# Mutating an antibody Fv against a cupin domain

The target is a cupin type-2 domain-containing protein from Alphaproteobacteria.

Target sequence: MKAERKREPVKDASHLYEVERRAYHLERPGFRIAELQLSPTQKVPWHSHSNISDTFYVLQGTMRLFLQEPKQEVILQPGESFVAAIGRPHLVTNGGQTSLTFLIMQGVGEYDYVPLV

Starting Fv, numbered sequentially along each chain: VH: EVQLVESGGGVVQPGRSLRLSCAASGFTFSSYNMHWVRQAPGKGLEWVAVIMYGRNRQYYADSVKGRFTISRDNSKSTLYLQMNNLRAEDTAVYYCARFMPLISEYVNGFMPAMDYWGQGTLVTVSS VL: QSVLTQPPSVSAAPGQKVTISCSGSSSDFGLLDISWYQQLPGTAPKLLIYDNNKRPSGIPDRFSGSKSGTSATLGITGLQTGDEADYYCGTTSLESISVVFGGGTKLTVL

Modelled complex:
Amino acid sequence: MKAERKREPVKDASHLYEVERRAYHLERPGFRIAELQLSPTQKVPWHSHSNISDTFYVLQGTMRLFLQEPKQEVILQPGESFVAAIGRPHLVTNGGQTSLTFLIMQGVGEYDYVPLV
Amino acid sequence: EVQLVESGGGVVQPGRSLRLSCAASGFTFSSYNMHWVRQAPGKGLEWVAVIMYGRNRQYYADSVKGRFTISRDNSKSTLYLQMNNLRAEDTAVYYCARFMPLISEYVNGFMPAMDYWGQGTLVTVSS
Amino acid sequence: QSVLTQPPSVSAAPGQKVTISCSGSSSDFGLLDISWYQQLPGTAPKLLIYDNNKRPSGIPDRFSGSKSGTSATLGITGLQTGDEADYYCGTTSLESISVVFGGGTKLTVL
């Protein structure tokens, strides 16, 4: 009888992609608020979350957000927001030529990071 | 040691169907995204499809959407490609490839690339 | 949408250095993570470079990768006749969950 080893959920994605700056404003079981700053060439790669949604809120610069299921592209300016629903694949990019700064509010539920590419 | 072995290629008429298999060994198959990539004779590489680790997320190249279905059986460590309504332009060597997204605390770092490929199986679609 | 353009062929003598380019048509190229694959005649592709400039275990350091602007480059130093192959760049598309390959570059070692 062969034991199948399952892949463990990624609980901390901070080492999986580079950012200019990262800060945590609140972190509690099932919910957190992070601030990310991306250069024009940095991104949060395609991924999904099994149990939580991501709410993005742009502080400075322009966010170009790509989603699947269904396919969608969203452009966000400062003060604008968008919710990537539970399980929905998304890719966060900088849509401009200067740094993108945004809040990401994640919850409510158990965090994971499911890389898709 | 990682091995991927494709099978099921052959000569078929246009409009017919064919099912490819890729037998995997030497790694925990259920933890990896798996791809099909094809190469027409004398041509370059063309990505065909991916199936994610776990269940039920698949993505396809536009050229095969609606005709091809990628699937996997984790208990047999086997990847499949069901190819329906075959066309002459589907003629190619079909490779399966392992794609390494990050595996949580077992892997530090991220390798967004196809790190192991099978040797391919030839599909010829001709009258 | 991502389109990767490679020269169809390059050549150089044994012992020389050669570079193979991979360029994109859009300003989004800087966001792409470029991989490189070697395909020796009659064989399956083999990964040489991932994440723009990283080598998997077993790939000698005479293979290198770089990316700047709208172009990525595979560098091969100390050319050997066994390096004669087709070389492909590849990346994940930004607009969808898909993979794109360049058209390939045939390296001839003269």

All structures and binding changes here are computed, and none has been confirmed by measurement.

## Trial 1

The starting design, our first reference, receives heavy-chain R57M and light-chain S93K. In CDR-H2, R57 forms a salt bridge with target E69, packs against P89 and hydrogen-bonds to the G87 backbone; the backbone of S93, in CDR-L3, bonds to target W46.

All told, the variant is predicted to bind more weakly. M57 only grazes the target, K93 makes no lasting contact, and the pose shifts. Methionine cannot replace arginine's charge, which may explain the loss. The reference stays.

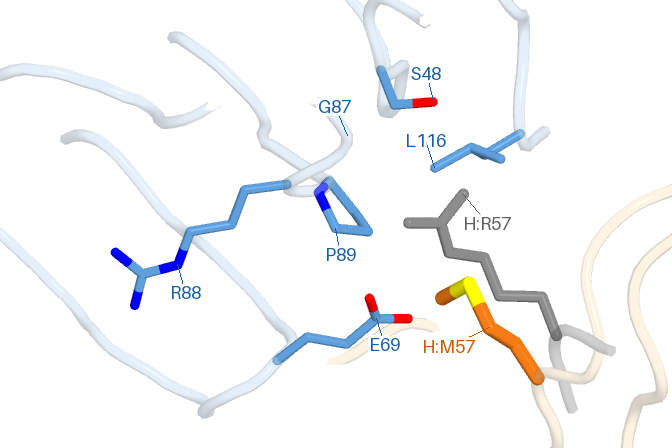
Heavy-chain R57M near target E69, G87 and P89, with the old side chain gray, the new one orange and target residues blue. In every panel, a dashed line is a polar contact in that particular model; the discussion ignores those that don't recur across predictions.

## Trial 2

Heavy-chain G54P and M100R come with light-chain G30R. Neither heavy-chain residue holds a steady contact, and G30, in CDR-L1, just brushes target T41.

Once these are introduced, the Fv becomes a tighter binder in the prediction, and the new reference. P54 packs against target V114, which heavy-chain Y53 releases. R30 hydrogen-bonds to the backbone of target N94 and G96, while R100 finds no partner. Arginine's reach suits exposed loop carbonyls, though proline could also help by stiffening CDR-H2.

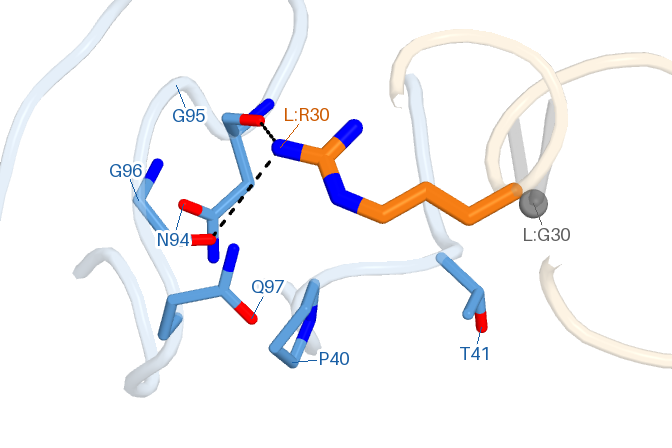
Light-chain G30R beside target P40, T41, N94 and G96.

## Trial 3

Heavy-chain S104D is paired with light-chain T92Q. S104, in CDR-H3, skims target H15, and T92 rests against the target's C-terminal V117.

Adding these mutations should make binding tighter, so both are carried forward. D104 hydrogen-bonds to target H15, and Q92 still packs against V117, which now also engages heavy-chain N33 and L102. Either the new polar bond or a better-held target tail could account for the gain.

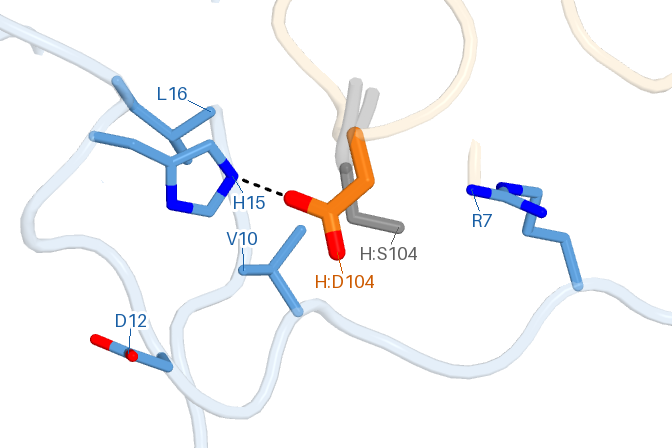
Heavy-chain S104D near target R7, H15 and L16.

## Trial 4

Light-chain E95L and I97A both alter CDR-L3. E95 lies against target F66, and I97 against W46, Q68 and L116.

With this pair, predicted binding gets much worse, and the reference stands. L95 keeps F66 and adds a backbone bond to target Q68, but A97 loses its hold, and several heavy-chain hydrogen bonds disappear. Alanine is probably too small to fill this largely hydrophobic spot.

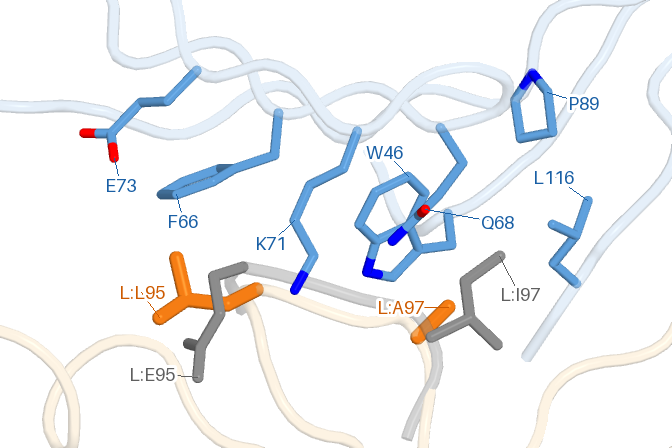
Light-chain E95L and I97A near target W46, F66, Q68 and L116.

## Trial 5

Next come light-chain S93Y and L94Y. In this reference S93 only brushes target W46, while L94 sits against F66 and L91.

The computed outcome is a strongly destabilized complex, so neither is kept. Y93 gains nothing, Y94 retains F66 but loses L91, and heavy-chain bonds to target R7, S48 and V117 go. Adjacent tyrosines may be too bulky for this strand surface.

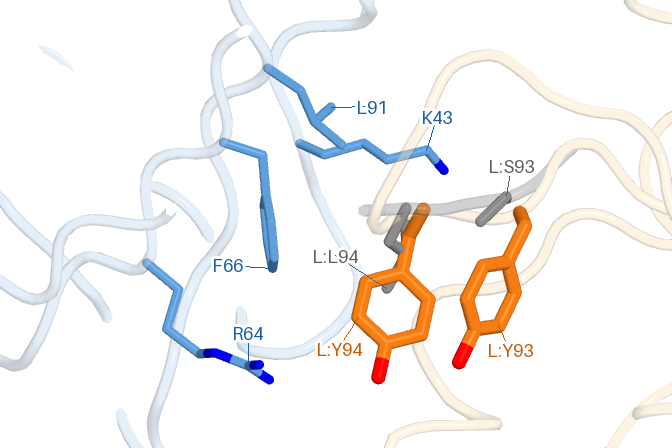
Light-chain S93Y and L94Y near target F66 and L91.

## Trial 6

The mutations are heavy-chain M52G, Y53F and L102K. M52 contacts target L116, Y53 packs against R7 and bonds to its backbone, and L102 touches L16 and V117.

Introduced together, they are a predicted setback for binding and are dropped. G52 loses contact, F53 packs without the hydrogen bond, and K102 hardly reaches L16. Removing a hydroxyl and hydrophobic packing at once leaves several plausible causes.

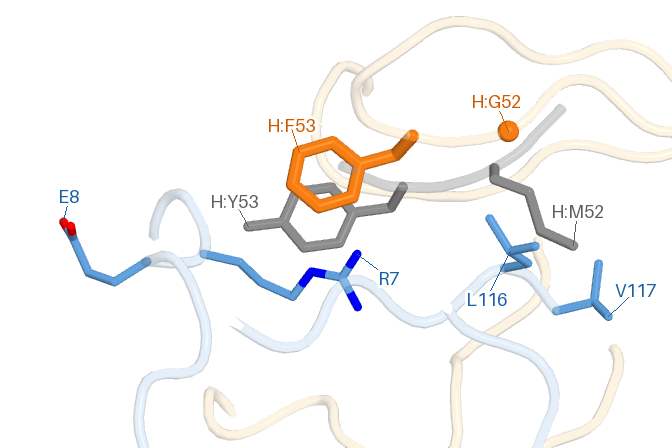
Heavy-chain M52G and Y53F near target R7, L116 and V117.

## Trial 7

Heavy-chain Y59N accompanies light-chain R30Y. Y59 hydrogen-bonds to target E69; R30 packs against P40 and bonds to the backbone of P40, N94 and G96.

All told, this variant is expected to bind far more weakly, and the reference remains. N59 falls out of contact, Y30 packs against target P40 and T41 without hydrogen bonds, and the pose moves. Packing alone seems a poor substitute for these polar anchors.

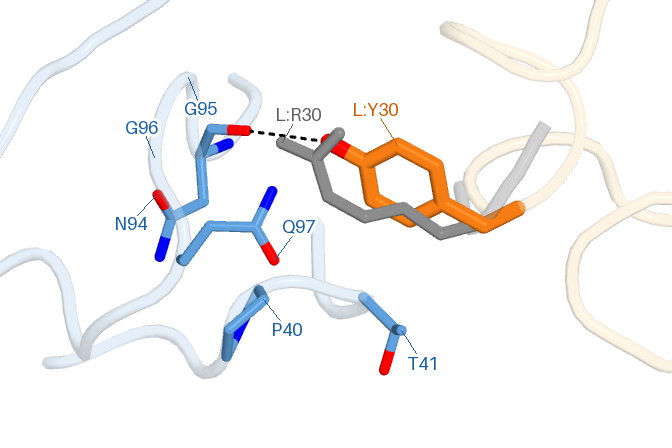
Light-chain R30Y beside target P40, T41, N94 and G96.

## Trial 8

Heavy-chain L102I and light-chain I97V are both conservative. L102 contacts target L16 and V117, and I97 contacts W46, Q68 and L116.

Once they are in, the Fv becomes a weaker binder in the model, so both are discarded. I102 trades V117 for P115, V97 loses Q68, and heavy-chain E105 loses its salt bridge to target R7. Side-chain shape appears to matter even where hydrophobicity is preserved.

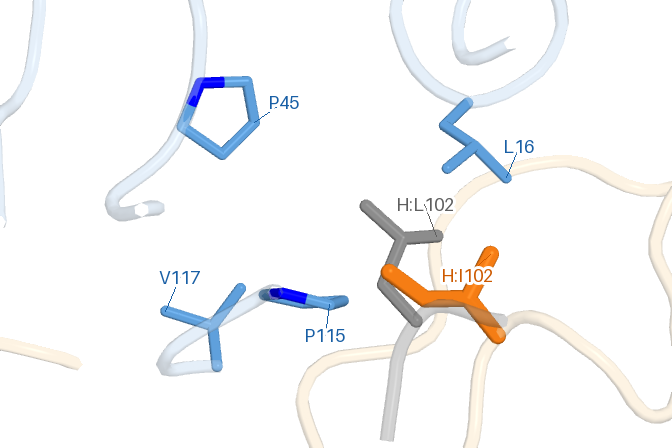
Heavy-chain L102I near target L16, P115 and V117.

## Trial 9

Heavy-chain S30G and N33G, in CDR-H1, join light-chain D28N. S30 has no stable partner, N33 bonds to the backbone of target V117, and D28 forms a salt bridge with target R64.

These mutations should make binding much weaker, and the reference is retained. Neither glycine holds the target, and N28 keeps only a hydrogen bond to R64. The lost charge pair, the lost tail bond and a floppier loop could all contribute.

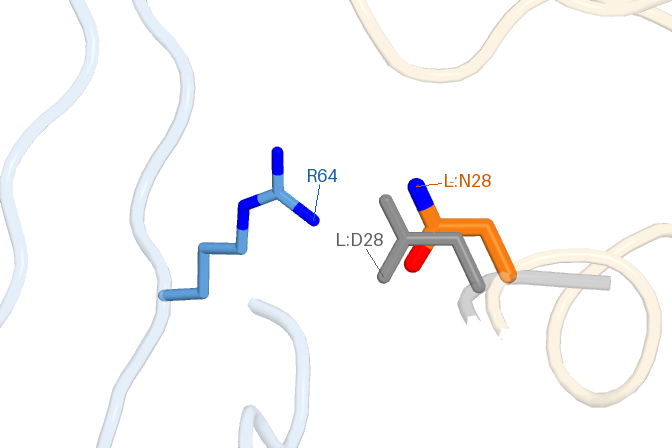
Light-chain D28N beside target R64.

## Trial 10

Heavy-chain Y53I is combined with light-chain R30V. Y53 bonds to the backbone of target R7, and R30 to that of P40, N94 and G96.

Here, modelled binding gets worse, and we keep the reference. I53 leaves R7 and only grazes target V114 and P115, while V30 packs against T41. Neither aliphatic side chain can donate a hydrogen bond, which is the likely cost.

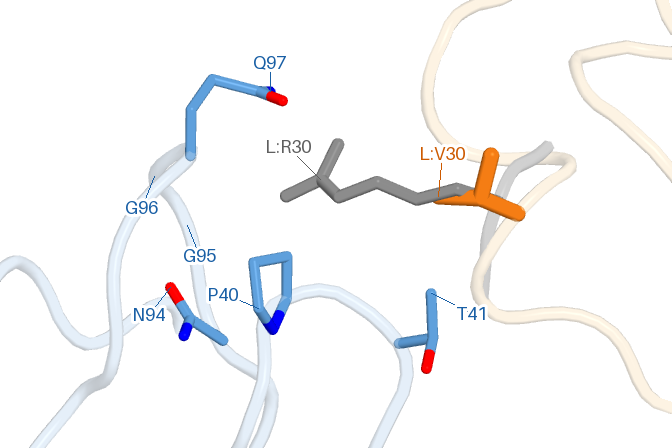
Light-chain R30V beside target P40, T41, N94 and G96.

## Trial 11

Heavy-chain Y59H and light-chain R30S revisit the residues that bond to target E69 and to the backbone around P40 and N94.

The predicted outcome is a greatly destabilized complex, leaving the reference in place. H59 and S30 make only glancing contacts, and the pose changes. Both are polar but probably too short. As in trial 7, the positions change together, so their effects cannot be separated.

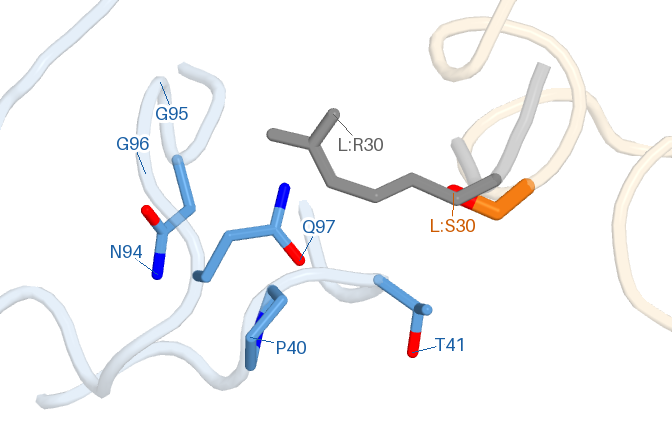
Light-chain R30S beside target P40, T41, N94 and G96.

## Trial 12

Heavy-chain M52F goes in with light-chain E95G. M52 packs against target L116, and E95 against F66.

In this binder, the pair is predicted to be roughly neutral and is not adopted. F52 covers both L116 and V117, and light-chain Q92 gains target W46 and a bond to the L116 backbone, but G95 largely lets go of F66. A gain at the tail may be cancelling a loss in CDR-L3.

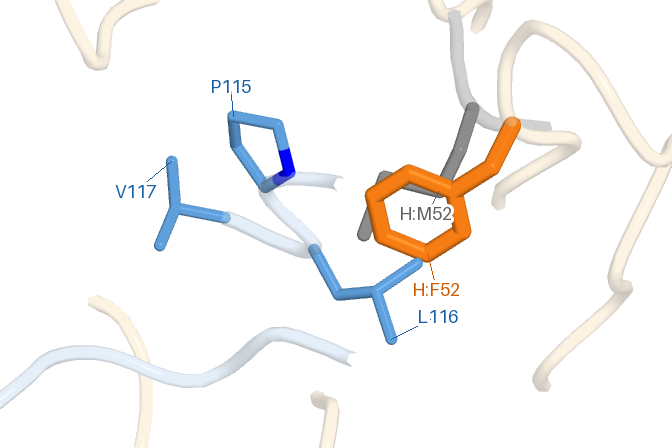
Heavy-chain M52F beside target P115, L116 and V117.

## Trial 13

Heavy-chain Y59I and L102I come with light-chain S96Q. Y59 bonds to target E69, L102 contacts L16 and V117, and S96 skims W46 and Q68.

All told, the variant is computed to bind more weakly, so the reference holds. I59 cannot bond to E69, I102 again loses V117, and Q96 stays peripheral. New CDR-H3 packing on target H15 and L16 apparently fails to compensate.

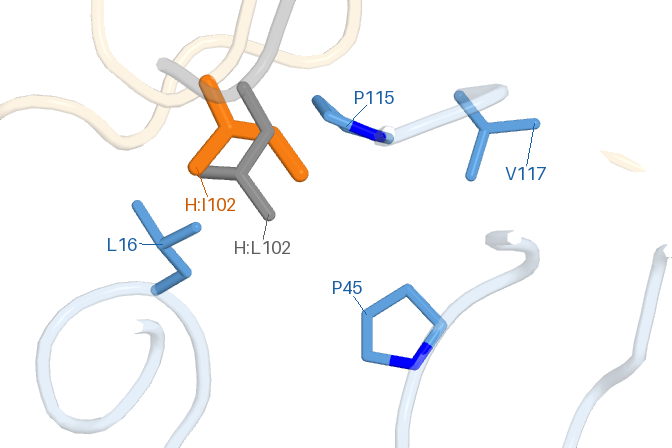
Heavy-chain L102I near target L16, P115 and V117.

## Trial 14

This trial combines heavy-chain N33D and Y53L with light-chain D28I. N33 and Y53 bond to the backbone of target V117 and R7, respectively, and D28 pairs with R64.

Once mutated, the Fv is predicted to be a far weaker binder and is set aside. The complex cannot be modelled reliably, so there are no new contacts to read. Losing these polar interactions together may be too much, and D33 might repel the target's terminal carboxylate.

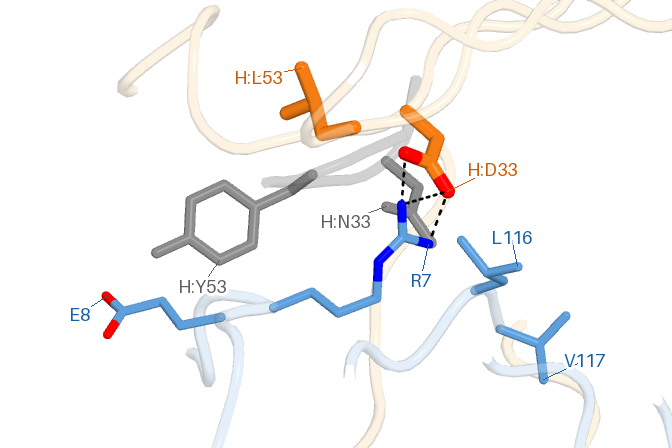
Heavy-chain N33D and Y53L with target R7, L116 and V117.

## Trial 15

Heavy-chain M52F returns, now with heavy-chain V107G. M52 contacts target L116, while V107, in CDR-H3, only brushes H15 and L16.

Adding the pair should tighten binding, and it becomes the reference. F52 again spans L116 and V117, light-chain Q92 repeats its gains from trial 12, and G107 makes no steady contact. The heavy-chain E105 salt bridge to target R7 is lost. The ring plausibly seats the tail better, but glycine may also help by freeing CDR-H3; neither mutation is tested alone.

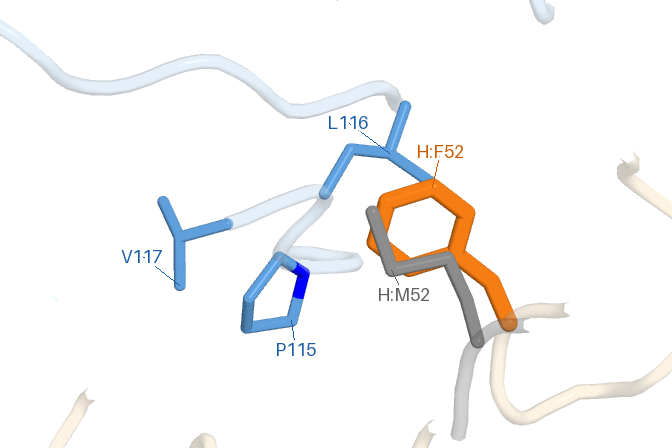
Heavy-chain M52F beside target P115, L116 and V117.

## Trial 16

Heavy-chain D104Q is paired with light-chain S96M. In the current reference D104 only grazes target R7, and S96 skims W46, Q68 and K71.

With these mutations, predicted binding gets much worse, and the reference stays. Q104 has no lasting contact, M96 remains marginal, and light-chain S93 loses its backbone bond to target W46. These small contact changes do not explain so large a drop.

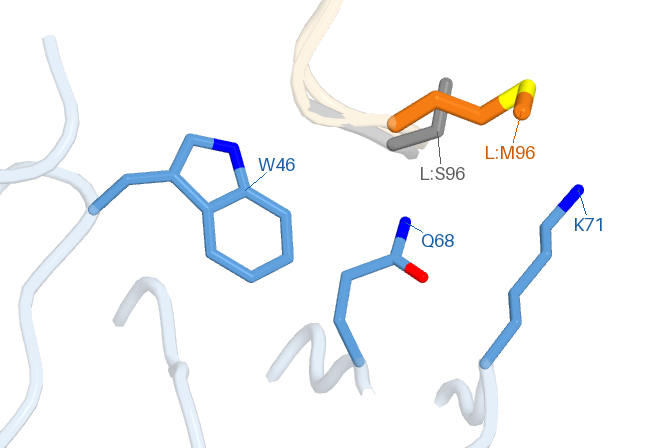
Light-chain S96M near target W46, Q68 and K71.

## What the target favors

The best design comes from trial 15. It carries heavy-chain M52F, G54P, M100R, S104D and V107G with light-chain G30R and T92Q, has a confidently modelled interface, and is predicted to bind far better than the start.

Final sequence: VH: EVQLVESGGGVVQPGRSLRLSCAASGFTFSSYNMHWVRQAPGKGLEWVAVIFYPRNRQYYADSVKGRFTISRDNSKSTLYLQMNNLRAEDTAVYYCARFRPLIDEYGNGFMPAMDYWGQGTLVTVSS VL: QSVLTQPPSVSAAPGQKVTISCSGSSSDFRLLDISWYQQLPGTAPKLLIYDNNKRPSGIPDRFSGSKSGTSATLGITGLQTGDEADYYCGTQSLESISVVFGGGTKLTVL

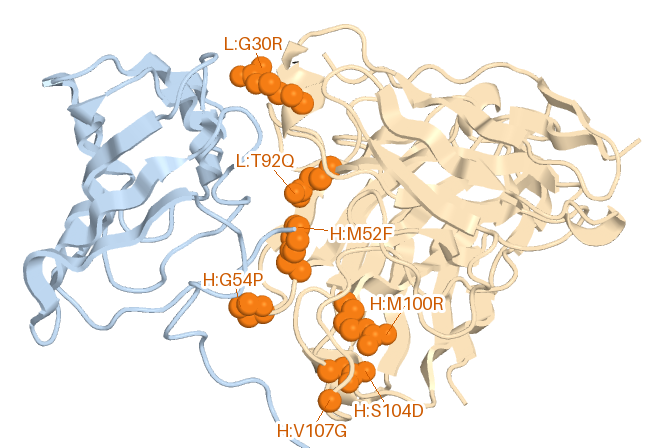
The final complex, with the target pale blue, the binder pale orange and side chains that differ from the start as orange spheres.

Because mutations come in groups, preferences at single positions are inferences. The predictions favor enclosing the target's P115–V117 tail with hydrophobic heavy-chain F52, F99 and L102, while heavy-chain N33 and light-chain Q92 bond to its backbone. Light-chain L94 and I97 supply well-fitted aliphatic packing against target F66, L91 and W46.

Around this core, they favor long hydrogen-bond donors: heavy-chain R57 and Y59 for target E69, heavy-chain Y53 for the R7 backbone, and light-chain R30 for the backbone of P40 and N94. Acidic light-chain D28 and D33 suit target R64 and K43.

They argue against shortening or neutralizing these polar anchors, shrinking light-chain I97, swapping heavy-chain L102 for isoleucine or lysine, and crowding light-chain positions 93 and 94 with aromatics. Heavy-chain D104 and light-chain S96 also look best left alone, despite their faint contacts.